# Nanobody recognition of a phage DUF3846 protein

The site on this DUF3846 domain-containing protein, from an uncultured Caudovirales phage, poses a mixed chemical problem. Aromatic and aliphatic side chains lie among many carboxylates, so a binder must cover nonpolar surface while accommodating negative charge. All structures and binding effects described here come from calculation, not experiment.

Target: MFQHKAVIIHTNGSKSVVEFNEETEYDVLSGAVGGYIERVTMRNEVDMWVNEEGKLNGLPQNPIATAIWQDSYGNTDVIVGDVIFTCDSDTEGNILGLSEAQIEELLAYNSRLWTMESFVRDSFA

Starting nanobody: QVQLQESGGGLVQAGGSLRLSCAASGNTRRIDAWGWYRQAPGKEREFVASIILARSTYYADSVKGRFTISRDNAKNTVYLQMNSLKPEDTAVYYCAVAYTSSIYREEAADYWGQGTQVTVSS

Here is the predicted structure of the unmutated complex.
């Protein structure tokens, strides 16, 4: 019954891999973001799903998701709330799962903001 | 751009059935939500049904158990099967689509059809 994989990145920095199919996809995506979903096109055929009302509802900033966005598009936006990543849709609009390589890249991602804070503390210690 | 064309409306006796269709054309690949709304004379337009992604369906309380929304991805078409029709179902029915899942809110719709009249006689 399991066919596609997605990666959730939480505002606290934890990450998880989850599975979905046509029957479960909306529950998985909406559950991960905690509400109505909005698809955000990323580069490299990856989509990021966010809570459509996240900024209106005051969800906390997601540092890792924001860093991923800003590495792709510059300091043009801030991502809030938990997010979930899938592959881009096929030509018929079906949501595809991430490849193993895409999962590995997302799981290994580090935020430069965390590194800068560590650097400043060590430099003044 | 997305263009929506509704069809299948008409006159039907109470207790009867109709099937509405909404065909989409244009840049349809990333439509995440489809919905039906209706507006009776003198009333505000109201949500009827939605289908989100492949299979997640939602209905207004007034139509649950009588109406069924379904989707044919190959034809870029959404259907509303209306059974056990009542005179209070008389309205212009509108197809709407959205790039987000909140299509139950009228203002979240990105594109609208022109509407098709459904008239249910007693």
């Amino acid at each position: 019954m399991f066919q596609h994989k997605a990666v959730i990145i939480h505002t606290n920095g934890s990450k998880s891999v989850v599975e979905f199919n046509e029957e479960t996809e909306y529950d998985v995506l909406s559950g991960a973001v905690g509400g109505y979903i909005e698809r955000v096109t990323m580069r490299n055929e990856v989509d990021m799903w966010v809570n459509e009302e996240g900024k209106l509802n005051g969800l906390p900033q997601n540092p890792i998701a924001t860093a991923i966005w800003q590495d792709s598009y510059g300091n043009t936006d801030v991502i809030v709330g938990d997010v979930i990543f899938t592959c881009d849709s096929d030509t018929e609009g079906n949501i595809l799962g991430l490849s193993e390589a895409q999962i590995e890249e997302l799981l290994a991602y580090n935020s430069r903001l965390w590194t800068m804070e560590s650097f400043v503390r060590d430099s003044f210690a | 751009q997305v263009q929506l064309q509704e069809s299948g409306g008409g006159l039907v006796q109470a207790g009867g059935s109709l099937r509405l269709s909404c065909a989409a054309s244009g840049n349809t690949r990333r439509i995440d939500a489809w919905g039906w709304y209706r507006q009776a004379p003198g009333k505000e337009r109201e949500f009827v049904a939605s289908i989100i992604l492949a299979r997640s369906t939602y209905y207004a309380d007034s139509v649950k158990g009588r109406f069924t929304i379904s989707r044919d991805n190959a034809k870029n078409t959404v259907y509303l099967q209306m059974n056990s029709l009542k005179p209070e179902d008389t309205a212009v029915y509108y197809c709407a689509v959205a790039y987000t899942s909140s299509i139950y809110r009228e203002e979240a719709a990105d594109y609208w059809g022109q509407g098709t009249q459904v008239t249910v006689s007693s």

Numbering is sequential along each chain, with no antibody scheme. Mutations are always in the binder, and each mutant is compared with the parent sequence, the best design up to that point.

## The target's Tyr26 patch and its rim

In the presence of p.Arg30Lys, p.Leu53Ala and p.Tyr104Gln, predicted binding appears greatly diminished. No reliable complex emerges, so only the old contacts offer clues. Binder Arg30 forms salt bridges with target Asp47 and Asp88, while binder Tyr104 rests against target Tyr36. In CDR2, Leu53 covers target Tyr26, Ile37 and Ile95, a nonpolar patch that alanine probably cannot fill.

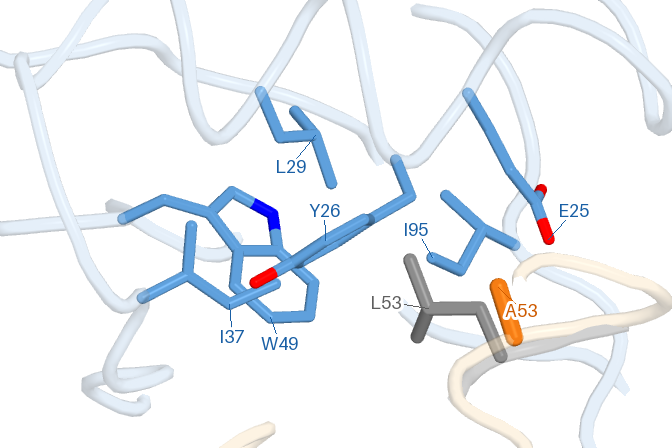
p.Leu53Ala near target Tyr26, Ile37 and Ile95, overlaid on the parent's pose, with the old side chain gray, the new one orange and target residues blue. Only one of the repeated predictions is pictured each time, with dashes for its possible hydrogen bonds; the discussion ignores those that don't recur across predictions.

The binder carrying p.Arg29Thr, p.Ala54Lys and p.Tyr104Asn roughly matches the parent in predicted binding. Binder position 29 stays peripheral, and Lys54 adds a hydrogen bond to target Asn94, but Asn104 only grazes target Tyr36. Gain and loss may cancel, and the parent is retained.

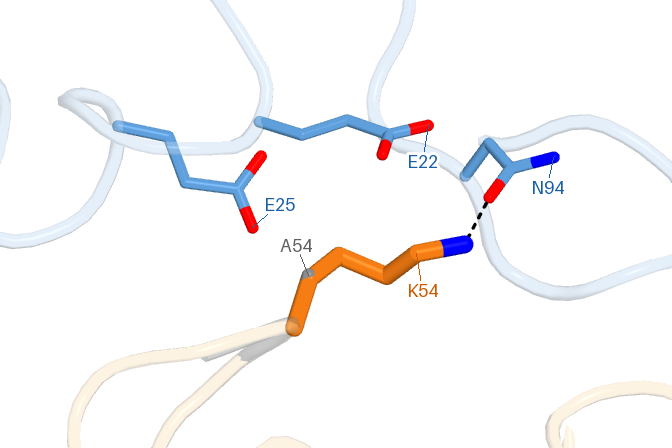
p.Ala54Lys beside target Glu22, Glu25 and Asn94.

Versus the parent, the mutant with p.Arg55Gly, p.Ser101Asn and p.Ser102Gly is predicted to bind far worse. Its placement is uncertain. Glycine cannot reproduce binder Arg55's salt bridges to target Glu22 and Glu23, or binder Ser102's hydrogen bond to target Glu52. Asparagine may also crowd the spot where binder Ser101 bonds to target Tyr26 and the Ile37 backbone.

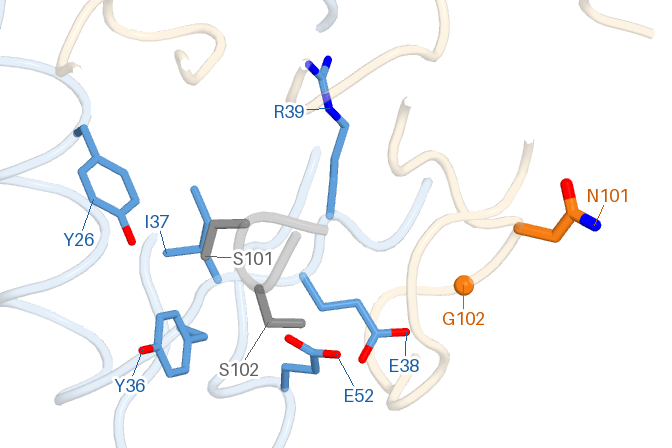
p.Ser101Asn and p.Ser102Gly near target Tyr26, Tyr36, Ile37 and Glu52, overlaid on the parent's pose.

## The acidic clusters facing CDR1 and CDR3

Summed up briefly, the prediction for p.Arg30Lys, p.Ile52Thr and p.Tyr104Arg is much worse. The binder finds no convincing position. Lysine keeps the charge of binder Arg30 but lacks its branched guanidinium, which may be needed to engage target Thr41, Asp47 and Asp88 together. Binder Thr52 also offers target Tyr26 less nonpolar surface, and Arg104 removes a ring from beside target Tyr36.

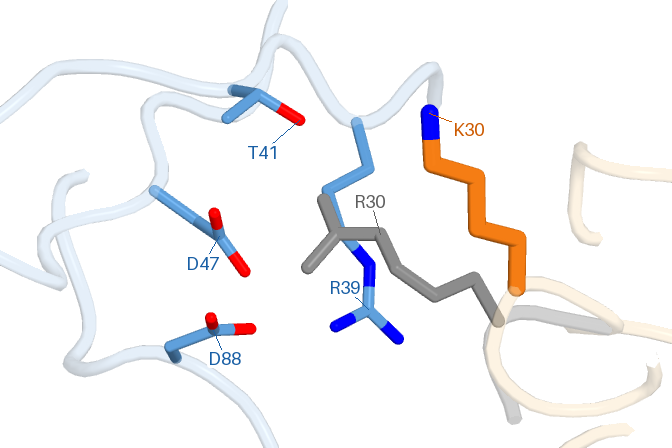
p.Arg30Lys among target Arg39, Thr41, Asp47 and Asp88, overlaid on the parent's pose.

With p.Ala54Ser, p.Tyr58Pro and p.Ser102Glu, the computed affinity falls steeply. No dependable structure results. Binder Glu102 would bring negative charge toward target Glu52 and Glu53, making repulsion plausible. Binder Pro58 also removes a ring that touches target Tyr26 and could distort its own strand, while Ser54 is a milder change beside target Glu22.

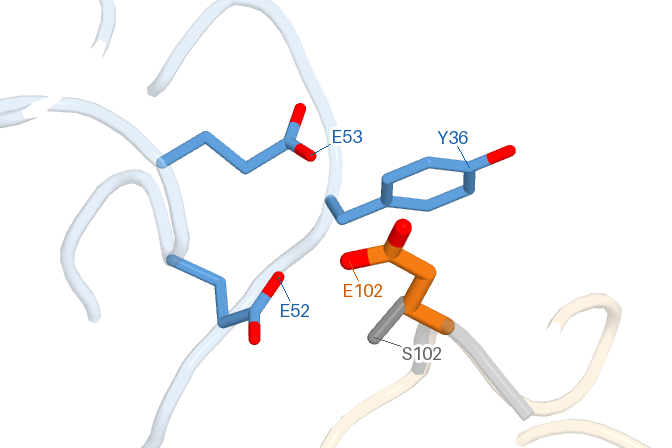
p.Ser102Glu with target Tyr36, Glu52 and Glu53.

The modelled interaction of the p.Arg30Ser, p.Thr100Leu and p.Tyr104Trp mutant loses much of the parent's strength. Its binding mode is unresolved. Binder Ser30 cannot make arginine's salt bridges, Leu100 lacks the hydroxyl that bonds to target Glu52, and Trp104 puts extra bulk beside target Tyr36. Any of these could contribute.

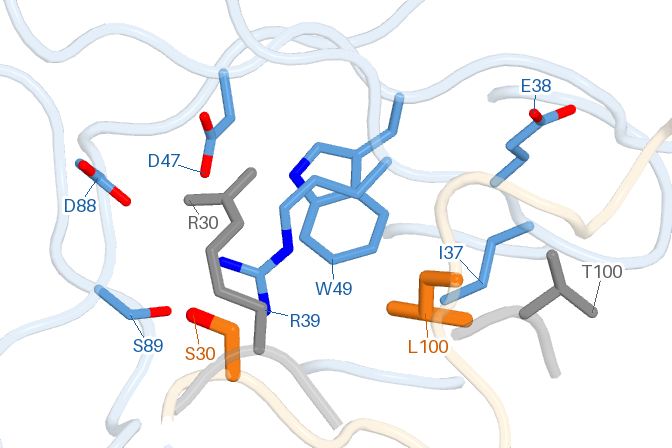
p.Thr100Leu and p.Arg30Ser with target Glu38, Arg39, Asp47 and Asp88, overlaid on the parent's pose.

In the presence of p.Arg29Val, p.Ala54Leu and p.Ser101Gly, predicted binding appears sharply diminished. No trustworthy arrangement is found. Binder Gly101 gives up serine's hydroxyl and may loosen CDR3 against target Tyr26 and Ile37. Binder Leu54 would put a greasy group beside target Glu22 and Glu25, whereas Val29 replaces a residue with little contact.

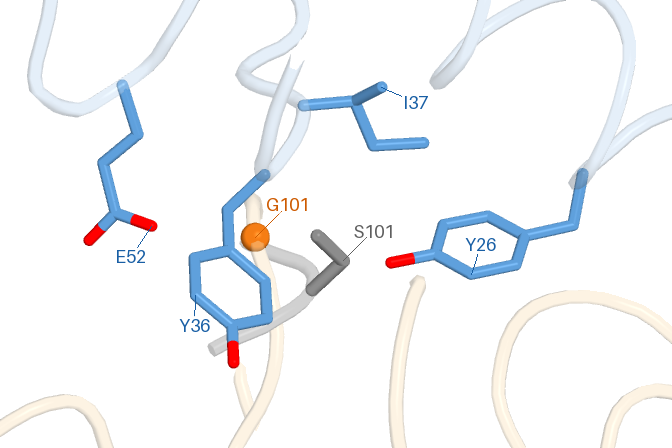
p.Ser101Gly near target Tyr26, Tyr36 and Ile37, overlaid on the parent's pose.

## The target's Trp49 surface and the CDR2 edge

The binder carrying p.Asp32Ile and p.Ser102Lys is predicted to outperform the parent. Binder Ile32 trades aspartate's salt bridge with target Arg39 for nonpolar contact with target Ile37, while still touching Trp49. Binder Lys102 stays against target Tyr36 and pairs with Glu53. Both changes seem to suit their surroundings enough to outweigh the lost bonds from binder Thr100, Ser102 and Arg105 to target Glu52. Both enter the parent sequence.

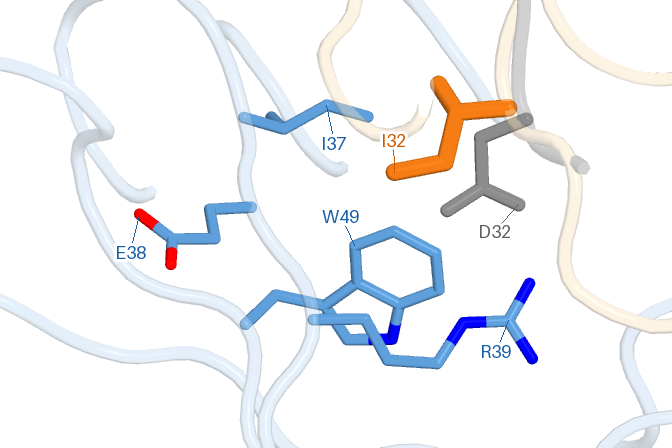
p.Asp32Ile beside target Ile37, Arg39 and Trp49.

Versus this new parent, the p.Ala54Glu and p.Tyr58Phe mutant is predicted to bind far worse. Binder Glu54 sits close to target Glu22 and Glu25, where like charges probably repel. Target Tyr26 also loses most of its contact with binder position 58 and its hydrogen bond with binder Ser101.

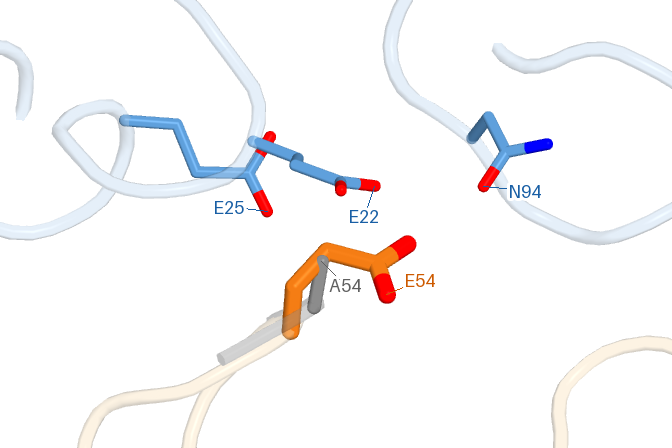
p.Ala54Glu beside target Glu22, Glu25 and Asn94.

In brief, the prediction for p.Arg29Gln, p.Leu53Val and p.Thr100Phe is much worse. The complex cannot be modelled with confidence. In this parent, binder Arg29 pairs with target Asp88, a salt bridge glutamine cannot make. Binder Val53 may fall short of target Tyr26 and Ile95, and Phe100 may be too large where threonine only brushes the target.

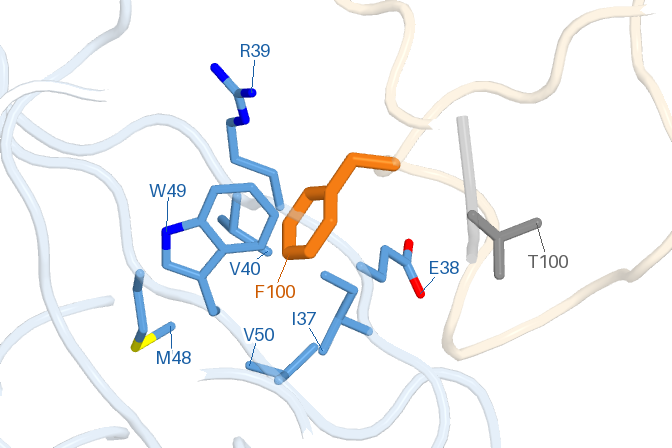
p.Thr100Phe near target Ile37, Glu38, Arg39 and Trp49, overlaid on the parent's pose.

## The strand at target Ile37

With p.Ala33Gly, p.Thr100Ser and p.Ser101Pro, the computed affinity rises. Binder Pro101 gives up serine's hydrogen bonds but nestles against target Tyr26, Tyr36 and Ile37, perhaps stiffening the loop. Target Glu52 gains a hydrogen bond from binder Ser100 and a salt bridge from Lys102. Binder Ile32 slips off target Ile37, and position 33 makes no lasting contact either way. All three mutations join the parent sequence.

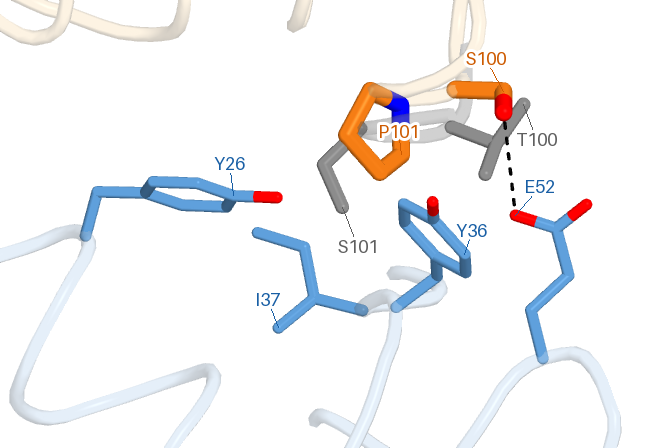
p.Ser101Pro and p.Thr100Ser with target Tyr26, Tyr36, Ile37 and Glu52.

The modelled interaction of the p.Ile52Val, p.Ser56Asn and p.Pro101Ser mutant loses considerable strength against the parent. Binder Val52 and Asn56 still touch target Tyr26. Binder Ser101, however, replaces proline's packing with only a hydrogen bond to the target Ile37 backbone, and binder Lys102 loses target Glu52. CDR3 may be less well seated.

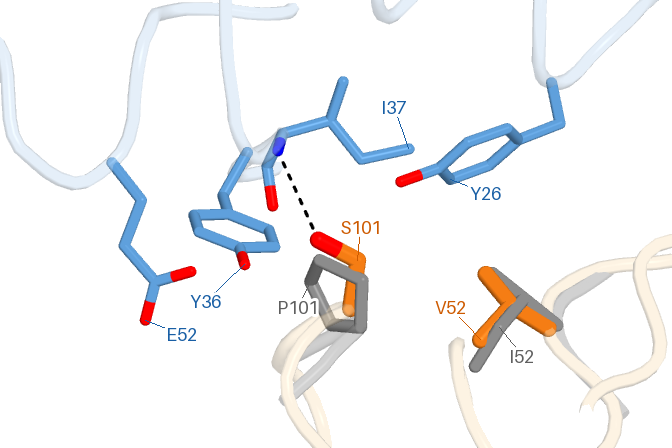
p.Pro101Ser and p.Ile52Val with target Tyr26, Tyr36, Ile37 and Glu52.

In the presence of p.Ser56Asn, p.Pro101Ser and p.Tyr104Asp, predicted binding appears diminished. Here binder Ser101 recovers its hydrogen bonds to target Tyr26 and Ile37, and Asn56 keeps touching target Tyr26. Binder Asp104 scarcely reaches target Tyr36, which may account for some of the decline.

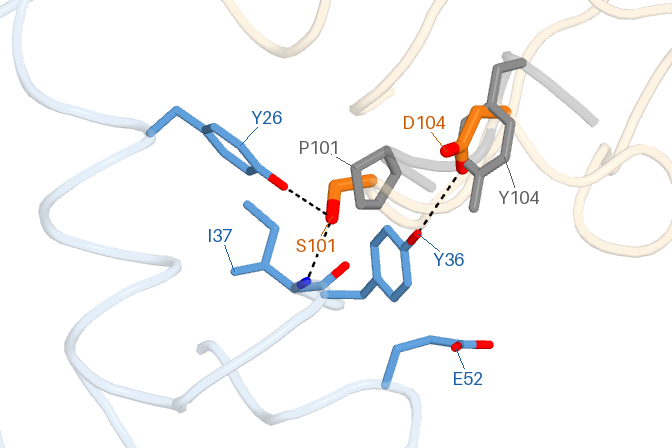
p.Pro101Ser and p.Tyr104Asp with target Tyr26, Tyr36, Ile37 and Glu52.

The binder carrying p.Tyr58Lys and p.Pro101Ser is predicted to underperform the parent. Binder Lys58 loses tyrosine's already light contact with target Tyr26. Binder Ser101 bonds to the target Ile37 backbone but lacks proline's contact with Tyr36, and the salt bridge from binder Lys102 to target Glu52 disappears. These losses may add up.

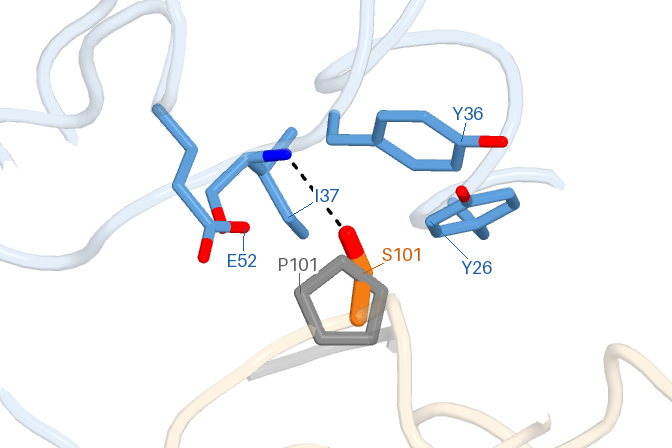
p.Pro101Ser with target Tyr26, Tyr36, Ile37 and Glu52.

Versus the parent, the mutant with p.Ala54Arg, p.Pro101Ser and p.Tyr104Asp is predicted to bind better. Binder Arg54 forms a salt bridge with target Glu22 and a hydrogen bond with Asn94. Binder Ser101 makes its full hydrogen-bond network, and Asp104 now bonds to target Tyr36, although Ser100 lets go of target Glu52. The same mutations at 101 and 104 fare worse alongside p.Ser56Asn, which suggests that gaining Arg54, keeping Ser56, or both make the difference. All three are kept.

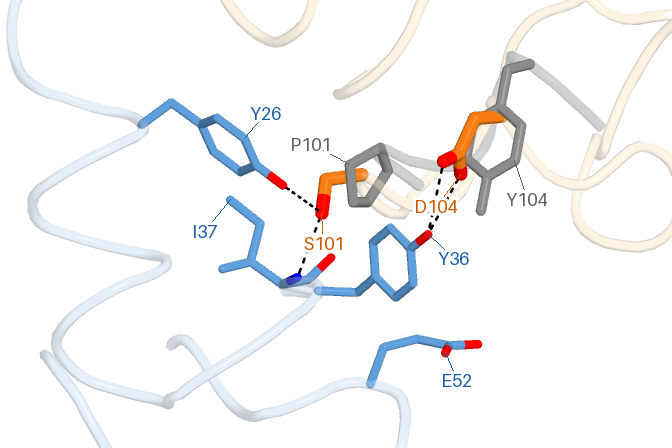
p.Pro101Ser and p.Tyr104Asp with target Tyr26, Tyr36, Ile37 and Glu52.

## The whole interface

That mutant is the best overall, with a confidently modelled interface and predicted binding far above the start. Its new residues are Ile32, Gly33, Arg54, Ser100, Lys102 and Asp104.

Final nanobody: QVQLQESGGGLVQAGGSLRLSCAASGNTRRIIGWGWYRQAPGKEREFVASIILRRSTYYADSVKGRFTISRDNAKNTVYLQMNSLKPEDTAVYYCAVAYSSKIDREEAADYWGQGTQVTVSS

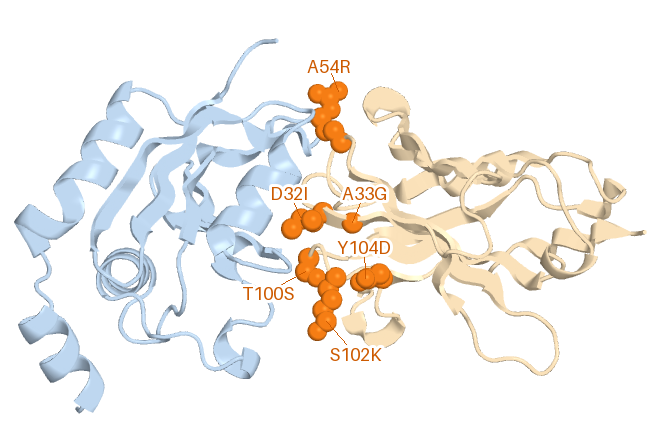
The final complex, with the target pale blue, the binder pale orange and side chains that differ from the start as orange spheres.

The predictions favor a nonpolar center ringed by positive charge, although every mutant combines changes, so individual preferences remain inferences. In the center, binder Ile32 covers target Ile37 and Trp49, while binder Ile52, Leu53, Ser56 and Tyr58 surround target Tyr26. Binder position 101 suits either a well-bonded serine or a snug proline, and position 104 can hydrogen-bond to target Tyr36 through tyrosine or, in some contexts, aspartate.

Around the rim, the models favor binder Arg29 and Arg30 at the target's Asp47 and Asp88 cluster, Arg54 and Arg55 toward target Glu22 and Glu23, and Lys102 toward target Glu52 and Glu53. They argue against acidic residues at binder positions 54 and 102, bulk at 100, smaller side chains at 52 and 53, and replacing Arg30, even with lysine.